Interviewer: The target is acyl carrier protein from Sphingomonadales: MQPEAAKALIADHLAVGLDAVRDDACFASDLGADSLDMIELAMRFEEELDIAIDDNETEACETVRDALDLLTSKIVERKAA

The starting antibody Fv, numbered sequentially along each chain, is: VH: EVQLVESGGGLVQPGGSLRLSCAASGFTFSRYLMHWVRQAPGKGLEWVAYIYPGDGKTSYADSVKGRFTISADTSKNTAYLQMNSLRAEDTAVYYCARQDLRKGSNLNYWGQGTLVTVSS VL: DIQMTQSPSSLSASVGDRVTITCRASQSSLVPVAWYQQKPGKAPKLLIYSTSKLHSGVPSRFSGSRSGTDFTLTISSLQPEDFATYYCQQYYKRTYTFGQGTKVEIK

In silico complex, binder last:
């Protein structure tokens, strides 16, 4: 998944403008995500990318960049398997 | 074994109140979404509400907002639906259902339901 | 919120027939669909989740697919135990929506 596609999914799920989904944007303070939003986002990415994201990994994502880095590492792990 | 058992249904007059219970067993209650889904006699399924017991977040169908309240007691592994200002159109079998957050937005376990009849 | 329109409302088919049920989402939001089977007097049972994934224990004759906003449940070879009503379900923005149901009757 390209970073732009990941940001579009985040924007759609959180009902924010795509321009608000900057790499340095904080999910909670800048995008208004609560803990359930983050679990649901992880669930949507797991379904879209056929990857596994555990609760600890979800909780560690504070910014959009954190999420993009996590998704990239999960895609690399899936391909190497 | 996962089990969901609803209780508290019955006959109630319009404008009355009723509290439904969903006793859950066989899983860690706070790690799932718990739902109420209703079905009027001879009709289809209608989603009513959910709660995430992990943080207490809730959501309601527009048809019940302001009248129904979903809650959970994790120490009792039980979800509740407090129904106020009941109307004839609230007559239905009420199911509780569990959503496994690792299997997407789907309801993979259901109880047998409890009947609520709202009639003069 | 999302409206889910199922078609047909009912159908009658013979054992061995290929049966197709369609669910159309009313919104441009394209999220996964689940499919449920309900027999008279019983609670619904999950068949398909994430649009196309079979739930544990569900026979392989059941399958799910998507084309745009049209989601399809297919039974490749109808069996007598498949007499039931089928519902699609979608989730968007913390709201769950069911289709109105499709009743499948065995001739």
């Amino acid at each position: 998944m390209q970073p732009e596609a990941a940001k579009a999914l985040i924007a759609d799920h959180l009902a924010v403008g795509l321009d608000a989904v900057r790499d340095d944007a904080c999910f909670a303070s800048d995008l208004g995500a609560d803990s359930l939003d983050m679990i649901e986002l992880a669930m949507r990415f797991e379904e879209e990318l056929d990857i596994a994201i555990d609760d600890n990994e979800t909780e560690a994502c504070e910014t959009v960049r954190d999420a993009l880095d996590l998704l990239t590492s999960k895609i690399v792990e899936r391909k190497a398997a | 074994e996962v089990q969901l058992v609803e209780s508290g249904g019955g006959l109630v007059q319009p404008g009355g109140s009723l509290r439904l219970s969903c006793a859950a067993s066989g899983f860690t209650f706070s790690r799932y979404l718990m739902h109420w889904v209703r079905q009027a006699p001879g009709k289809g399924l209608e989603w009513v509400a959910y709660i995430y017991p992990g943080d207490g977040k809730t959501s309601y169908a527009d048809s019940v907002k302001g009248r129904f309240t979903i809650s959970a007691d994790t120490s009792k592994n039980t979800a509740y639906l407090q129904m106020n200002s009941l109307r004839a159109e609230d007559t239905a079998v009420y199911y509780c259902a569990r959503q496994d957050l690792r299997k997407g937005s789907n309801l993979n376990y259901w109880g047998q339901g409890t009947l609520v009849t709202v009639s003069s | 919120d999302i409206q889910m329109t199922q078609s047909p409302s009912s159908l009658s088919a013979s054992v061995g027939d290929r049966v197709t049920i369609t669910c159309r989402a009313s919104q441009s939001s394209l999220v996964p669909v689940a499919w449920y089977q309900q027999k008279p007097g019983k609670a619904p049972k999950l068949l398909i989740y994430s649009t196309s994934k079979l739930h544990s224990g569900v026979p392989s004759r059941f399958s799910g697919s998507r084309s745009g906003t049209d989601f399809t449940l297919t039974i490749s070879s109808l069996q007598p135990e498949d007499f039931a009503t089928y519902y699609c379900q979608q989730y968007y923005k913390r709201t769950y929506t069911f289709g109105q149901g499709t009743k499948v009757e065995i001739k």

Designer: All structures here are predicted, and the binding outcomes are computed from them rather than measured.

Interviewer: The first design combines heavy-chain D55S with light-chain K53L. The aspartate hydrogen-bonds to target S35, and the lysine grazes target D50. What is the expected outcome?

Designer: Binding is likely impaired relative to the parent sequence. No reliable binding arrangement emerges. Serine may be too short to reach S35, but either replacement could be responsible.

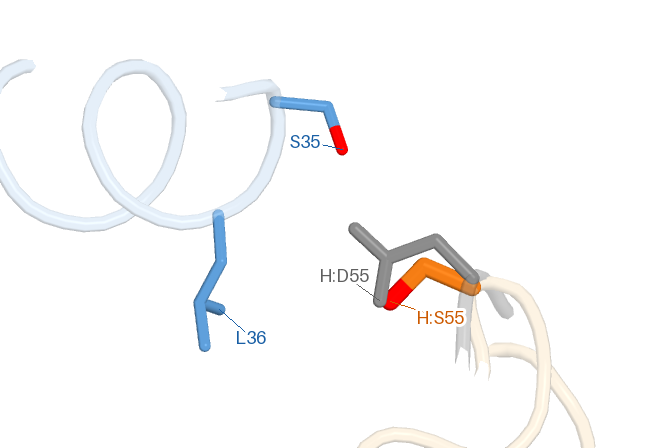
Heavy-chain D55S is overlaid on the parent pose near target S35 and L36, with the old side chain gray, the new one orange and target residues blue. In every panel, a dashed line is a polar contact in that particular model; the text goes by what most predictions agree on, which may be fewer bonds.

Interviewer: Light-chain Y92 hydrogen-bonds to target D12. Is Y92K expected to let the binder engage more strongly?

Designer: No, less strongly, according to the prediction, and its placement becomes uncertain. Lysine complements aspartate in charge, so the loss suggests that the tyrosine's shape matters here.

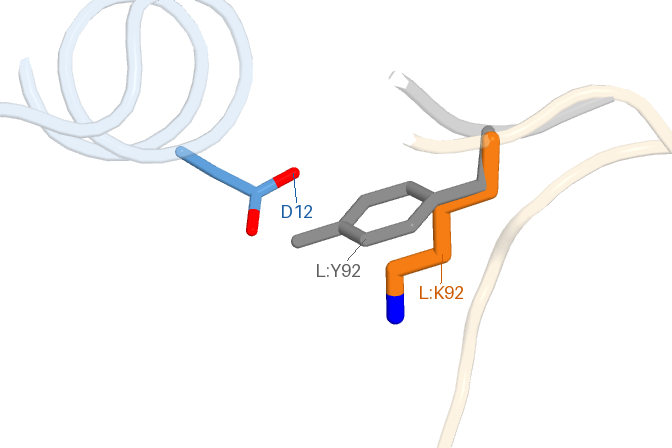
Light-chain Y92K is overlaid on the parent pose beside target D12.

Interviewer: Heavy-chain Y52 rests against target L36 and I39. In what direction, if any, would Y52D move binding?

Designer: Downward, as modelled, with no well-defined complex. Putting a short, charged side chain against two hydrophobic residues probably sacrifices packing and makes shedding water costly.

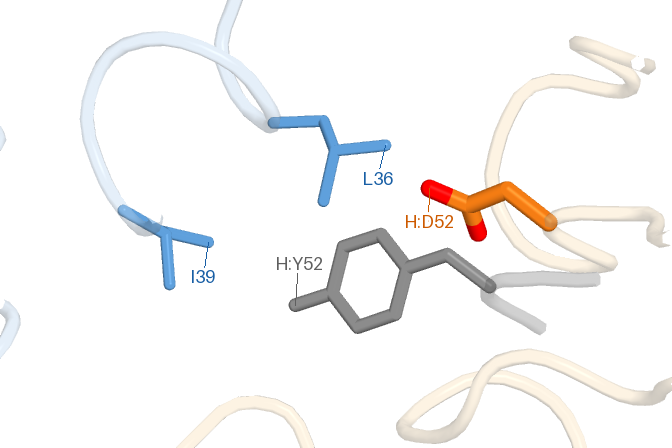
Heavy-chain Y52D appears with target L36 and I39.

Interviewer: Heavy-chain K57 forms a salt bridge with target D34 and lies against L36, while heavy-chain G104 skims target M43 and E47. Is K57M/G104N tolerated without loss of computed affinity?

Designer: No, predicted affinity is lost, so the starting design remains the parent sequence. The new contacts cannot be assigned. Methionine removes a charge and asparagine may strain or crowd CDR-H3, but these effects cannot be separated.

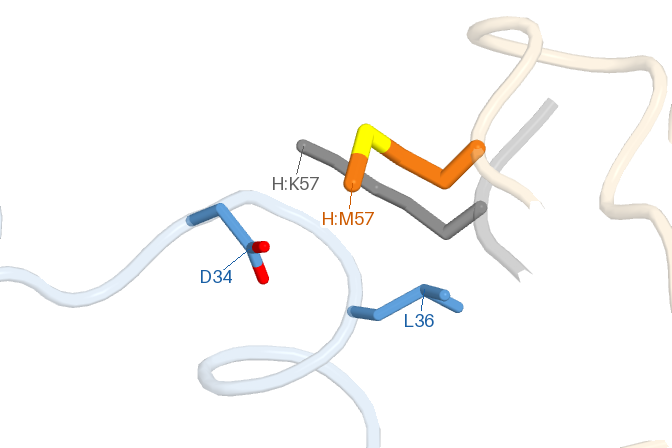
Heavy-chain K57M is shown beside target D34 and L36.

Interviewer: Heavy-chain Y50 contacts target L36, and light-chain K93 hydrogen-bonds to the backbone of target D12. What is your verdict on heavy-chain Y50W with light-chain K93R?

Designer: Favourable; predicted binding goes up, and both are kept. Tryptophan still covers L36. Arginine retains the backbone bond, adds a salt bridge to D12 and leans on target A15. Elsewhere, heavy-chain R102 reaches target E46 and the I53 backbone, and heavy-chain S105 bonds to target E47, while heavy-chain D55 releases target S35. Arginine's broader charged group plausibly helps, though the larger ring may contribute too.

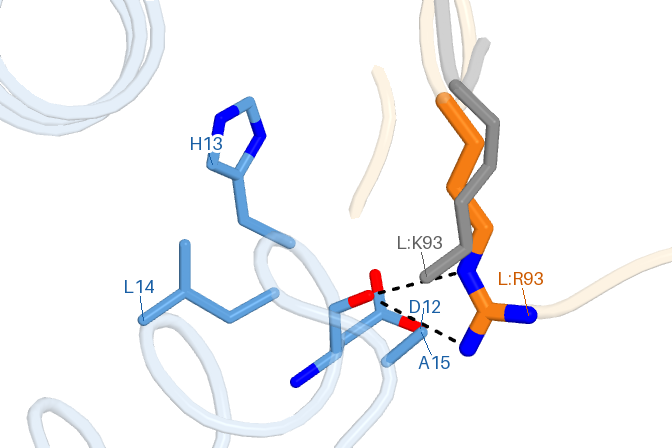
Light-chain K93R is shown with target D12, H13, L14 and A15.

Interviewer: Next is heavy-chain Q99D with light-chain R94K. The glutamine brushes target M43; the arginine forms salt bridges with target D34, D37 and E40 and touches L36. What should we expect?

Designer: Binding is likely much impaired, with no dependable fit. Lysine keeps the charge but may not span several carboxylates as arginine does. The added aspartate could also be repelled by this acidic surface.

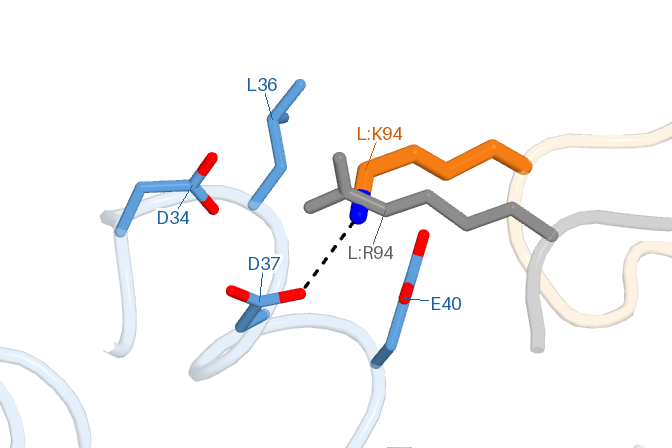
Light-chain R94K appears among target D34, L36, D37 and E40.

Interviewer: Heavy-chain K57 still meets target D34 and L36, heavy-chain L101 contacts target I39, and light-chain T95 has no consistent partner. Will heavy-chain K57V/L101P with light-chain T95I strengthen the modelled engagement?

Designer: Yes, stronger binding is predicted, and all three enter the parent sequence. Proline nestles against both L36 and I39, valine only grazes D34, and isoleucine finds no lasting contact. Heavy-chain D55 regains target S35, while heavy-chain S105 loses its bonds to target E47 and light-chain Y91 leaves target M43. Proline may hold CDR-H3 against the hydrophobic patch, although its effect is not isolated. The K57 salt bridge appears dispensable in this combination.

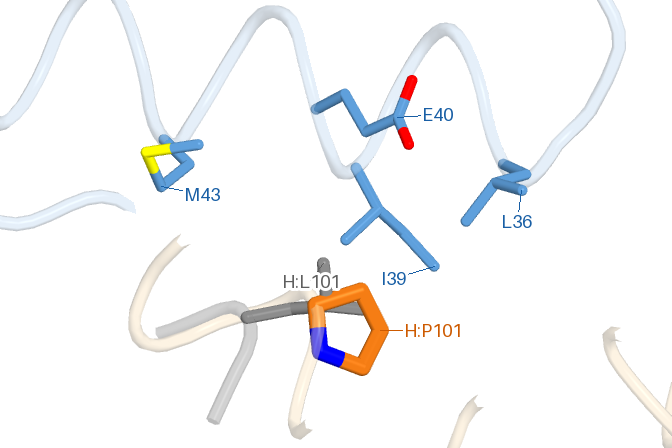
Heavy-chain L101P is shown with target L36, I39, E40 and M43.

Interviewer: Which way would heavy-chain R31L/L33M/D55K move binding? The arginine pairs with the target's own D55, the leucine sits against target L36, and the aspartate bonds to target S35.

Designer: Downward in the prediction, and the binder shifts. The new lysine reaches target I39 and D55, the new leucine has no stable partner, and methionine skims target M43. Despite some gains elsewhere, heavy-chain Y52 loses target L36, and heavy-chain P101 trades target L36 and I39 for M43. The substitute salt bridge probably cannot repay that disturbed packing.

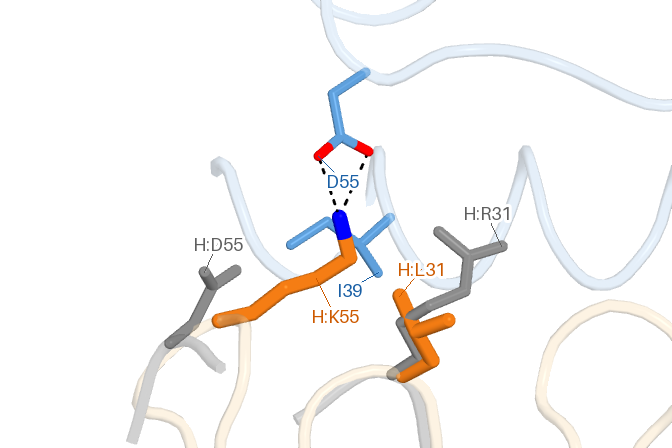
Heavy-chain D55K and R31L appear near target I39 and D55, with the old binder overlaid on the new pose.

Interviewer: Light-chain P32, in CDR-L1, makes only glancing contact with target E47. Is P32L tolerated?

Designer: Yes, and computed affinity even improves, so it is carried forward. Leucine settles against target M43, and light-chain K53 gains a salt bridge to target E47. This lone replacement earns the credit, probably because its longer hydrophobic side chain reaches surface that proline cannot.

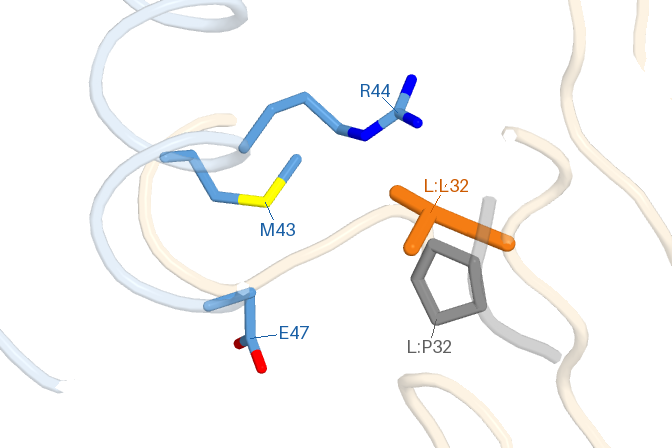
Light-chain P32L is shown beside target M43, R44 and E47.

Interviewer: How do you judge light-chain L30M/S50V? The leucine's backbone hydrogen-bonds to target R44, and the serine bonds to target E47.

Designer: Neutral; predicted binding is about flat, and neither is kept. Methionine preserves the backbone bond and adds contact with target L9, while valine rests against E47 without hydrogen bonding. A gain and a loss may cancel, or both may matter little.

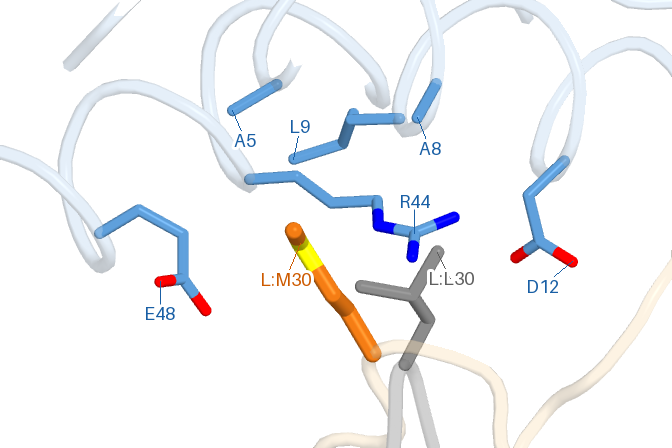
Light-chain L30M appears with nearby target residues including L9, D12 and R44.

Interviewer: Light-chain Y91 lies against target E40 and hydrogen-bonds to it, while light-chain R93 holds target D12 and A15. What is expected of Y91W/R93L?

Designer: Predicted binding is far weaker than for the parent sequence, and the complex is too uncertain to describe. Tryptophan lacks the tyrosine hydroxyl and leucine cannot form a salt bridge, so CDR-L3 plausibly loses its hold on both acidic residues.

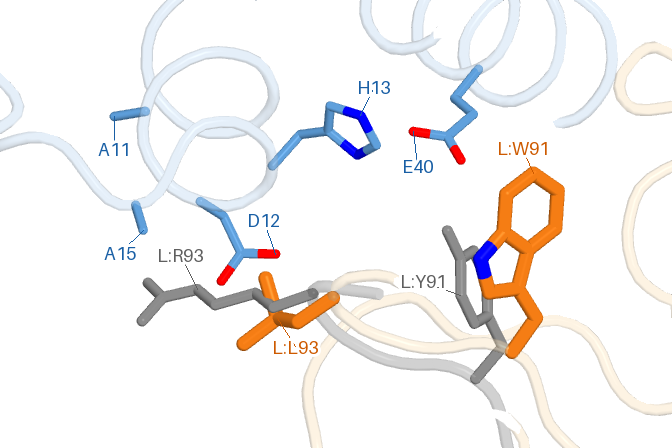
Light-chain Y91W/R93L is shown with target residues including D12, A15 and E40.

Interviewer: Is heavy-chain R31T/P101L with light-chain Y92F predicted to bind more strongly? The arginine pairs with target D55, the proline covers target L36 and I39, and the tyrosine touches and hydrogen-bonds to target D12.

Designer: No, much less strongly by prediction, with no trustworthy placement. The design removes a charge and a hydroxyl and may loosen CDR-H3. Leucine at heavy-chain 101 is compatible with the starting interface, so I would not blame that reversion alone.

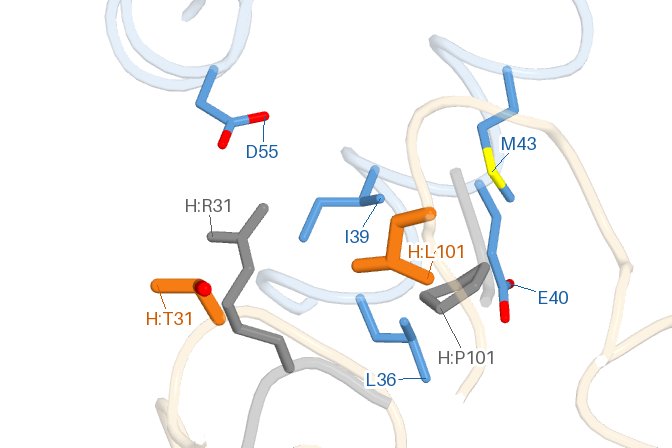
Heavy-chain R31T/P101L appears with target L36, I39, E40, M43 and D55.

Interviewer: Heavy-chain L33 contacts target L36, and heavy-chain R102 now lies along target I39 and forms a salt bridge with target D55. Where would L33Y/R102T take binding?

Designer: Sharply downward, as computed, leaving the contacts unresolved. Tyrosine might crowd L36, while threonine lacks arginine's reach and charge. Either could account for the drop.

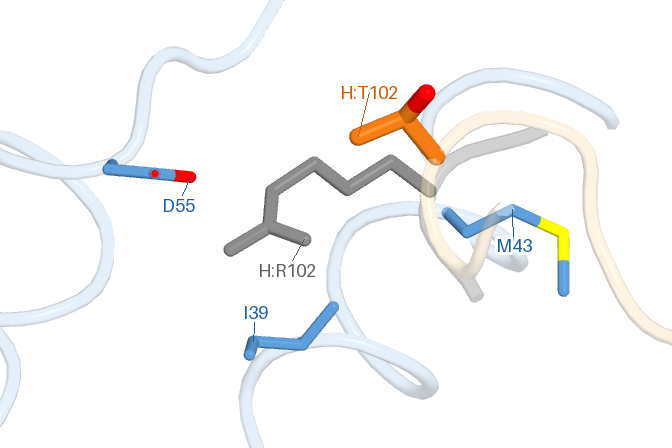
Heavy-chain R102T is overlaid on the parent pose near target I39, M43 and D55.

Interviewer: Light-chain H55, in CDR-L2, has no persistent contact with the target. Is H55Q tolerated?

Designer: Yes, with predicted affinity essentially unchanged, and the parent sequence stays as it is. Glutamine finds no regular partner either, which probably explains the indifference.

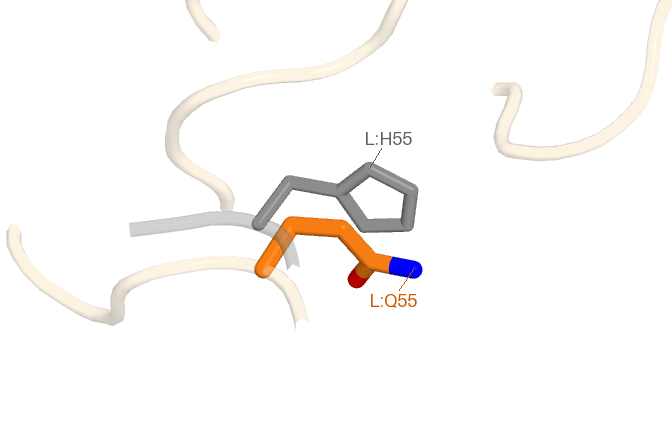
Light-chain H55Q is shown with no target residue near enough to draw.

Interviewer: Heavy-chain S105, in CDR-H3, also lacks a stable target contact at this point. What verdict does S105T get?

Designer: Favourable; modelled binding goes up, and threonine is kept. It just brushes target M43, while light-chain S28 gains a hydrogen bond to target D12. The extra methyl group may subtly adjust the loop, but the local contact does little to explain the gain.

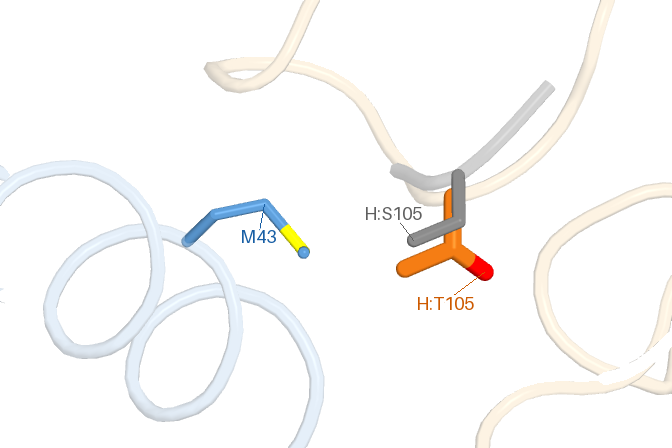
Heavy-chain S105T appears beside target M43.

Interviewer: Heavy-chain G104 skims target M43, and light-chain R93 still engages target D12 and A15. What is the outlook for heavy-chain G104M with light-chain R93M?

Designer: Binding is likely impaired, so neither is kept. Heavy-chain M104 meets target E40 and R44, while light-chain M93 retains only A15. Light-chain S28 also releases target D12, heavy-chain P101 leaves target L36, and heavy-chain R102 exchanges target I39 for M43, E46 and the I53 backbone. The lost D12 bonds and rearranged CDR-H3 contacts are both plausible causes.

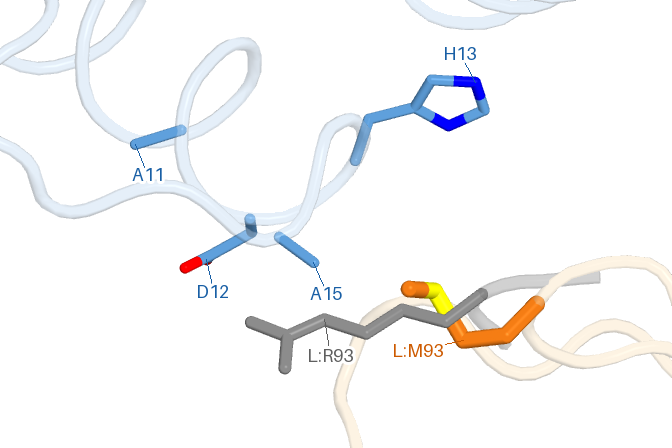
Light-chain R93M is shown with target A11, D12, H13 and A15.

Interviewer: Which design comes out best overall?

Designer: The one carrying heavy-chain Y50W/K57V/L101P/S105T and light-chain P32L/K93R/T95I. It has a confidently modelled interface and is predicted to bind far better than the start: VH: EVQLVESGGGLVQPGGSLRLSCAASGFTFSRYLMHWVRQAPGKGLEWVAWIYPGDGVTSYADSVKGRFTISADTSKNTAYLQMNSLRAEDTAVYYCARQDPRKGTNLNYWGQGTLVTVSS VL: DIQMTQSPSSLSASVGDRVTITCRASQSSLVLVAWYQQKPGKAPKLLIYSTSKLHSGVPSRFSGSRSGTDFTLTISSLQPEDFATYYCQQYYRRIYTFGQGTKVEIK

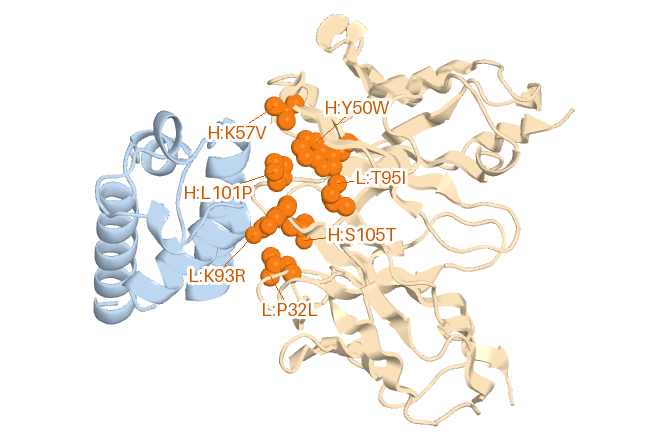
The whole final complex shows the target in pale blue, the binder in pale orange and the side chains that differ from the start as orange spheres.

Interviewer: What does this target want from a binder?

Designer: The predictions favour hydrophobic cover for its helical L36, I39 and M43. Heavy-chain L33, W50 and Y52 gather around L36, heavy-chain P101 spans L36 and I39, and light-chain L32 reaches M43. Nearby, threonine is preferred to serine at heavy-chain 105.

Around that patch, they favour positive charges and hydrogen-bond donors facing the target's acidic residues. Light-chain R93 and Y92 hold target D12, light-chain R94 pairs with target D34 and D37, and light-chain Y91 bonds to target E40. Light-chain S50 and K53 meet target E47, while heavy-chain R31 and R102 meet target D55.

They argue against aspartate at heavy-chain 52 and against assuming that any positive charge will help, as light-chain Y92K shows. Every design that removes one of those arginines is predicted to bind worse, though always alongside other replacements. New contacts appear to be a poor trade when they cost the hold on target L36, I39 or D12.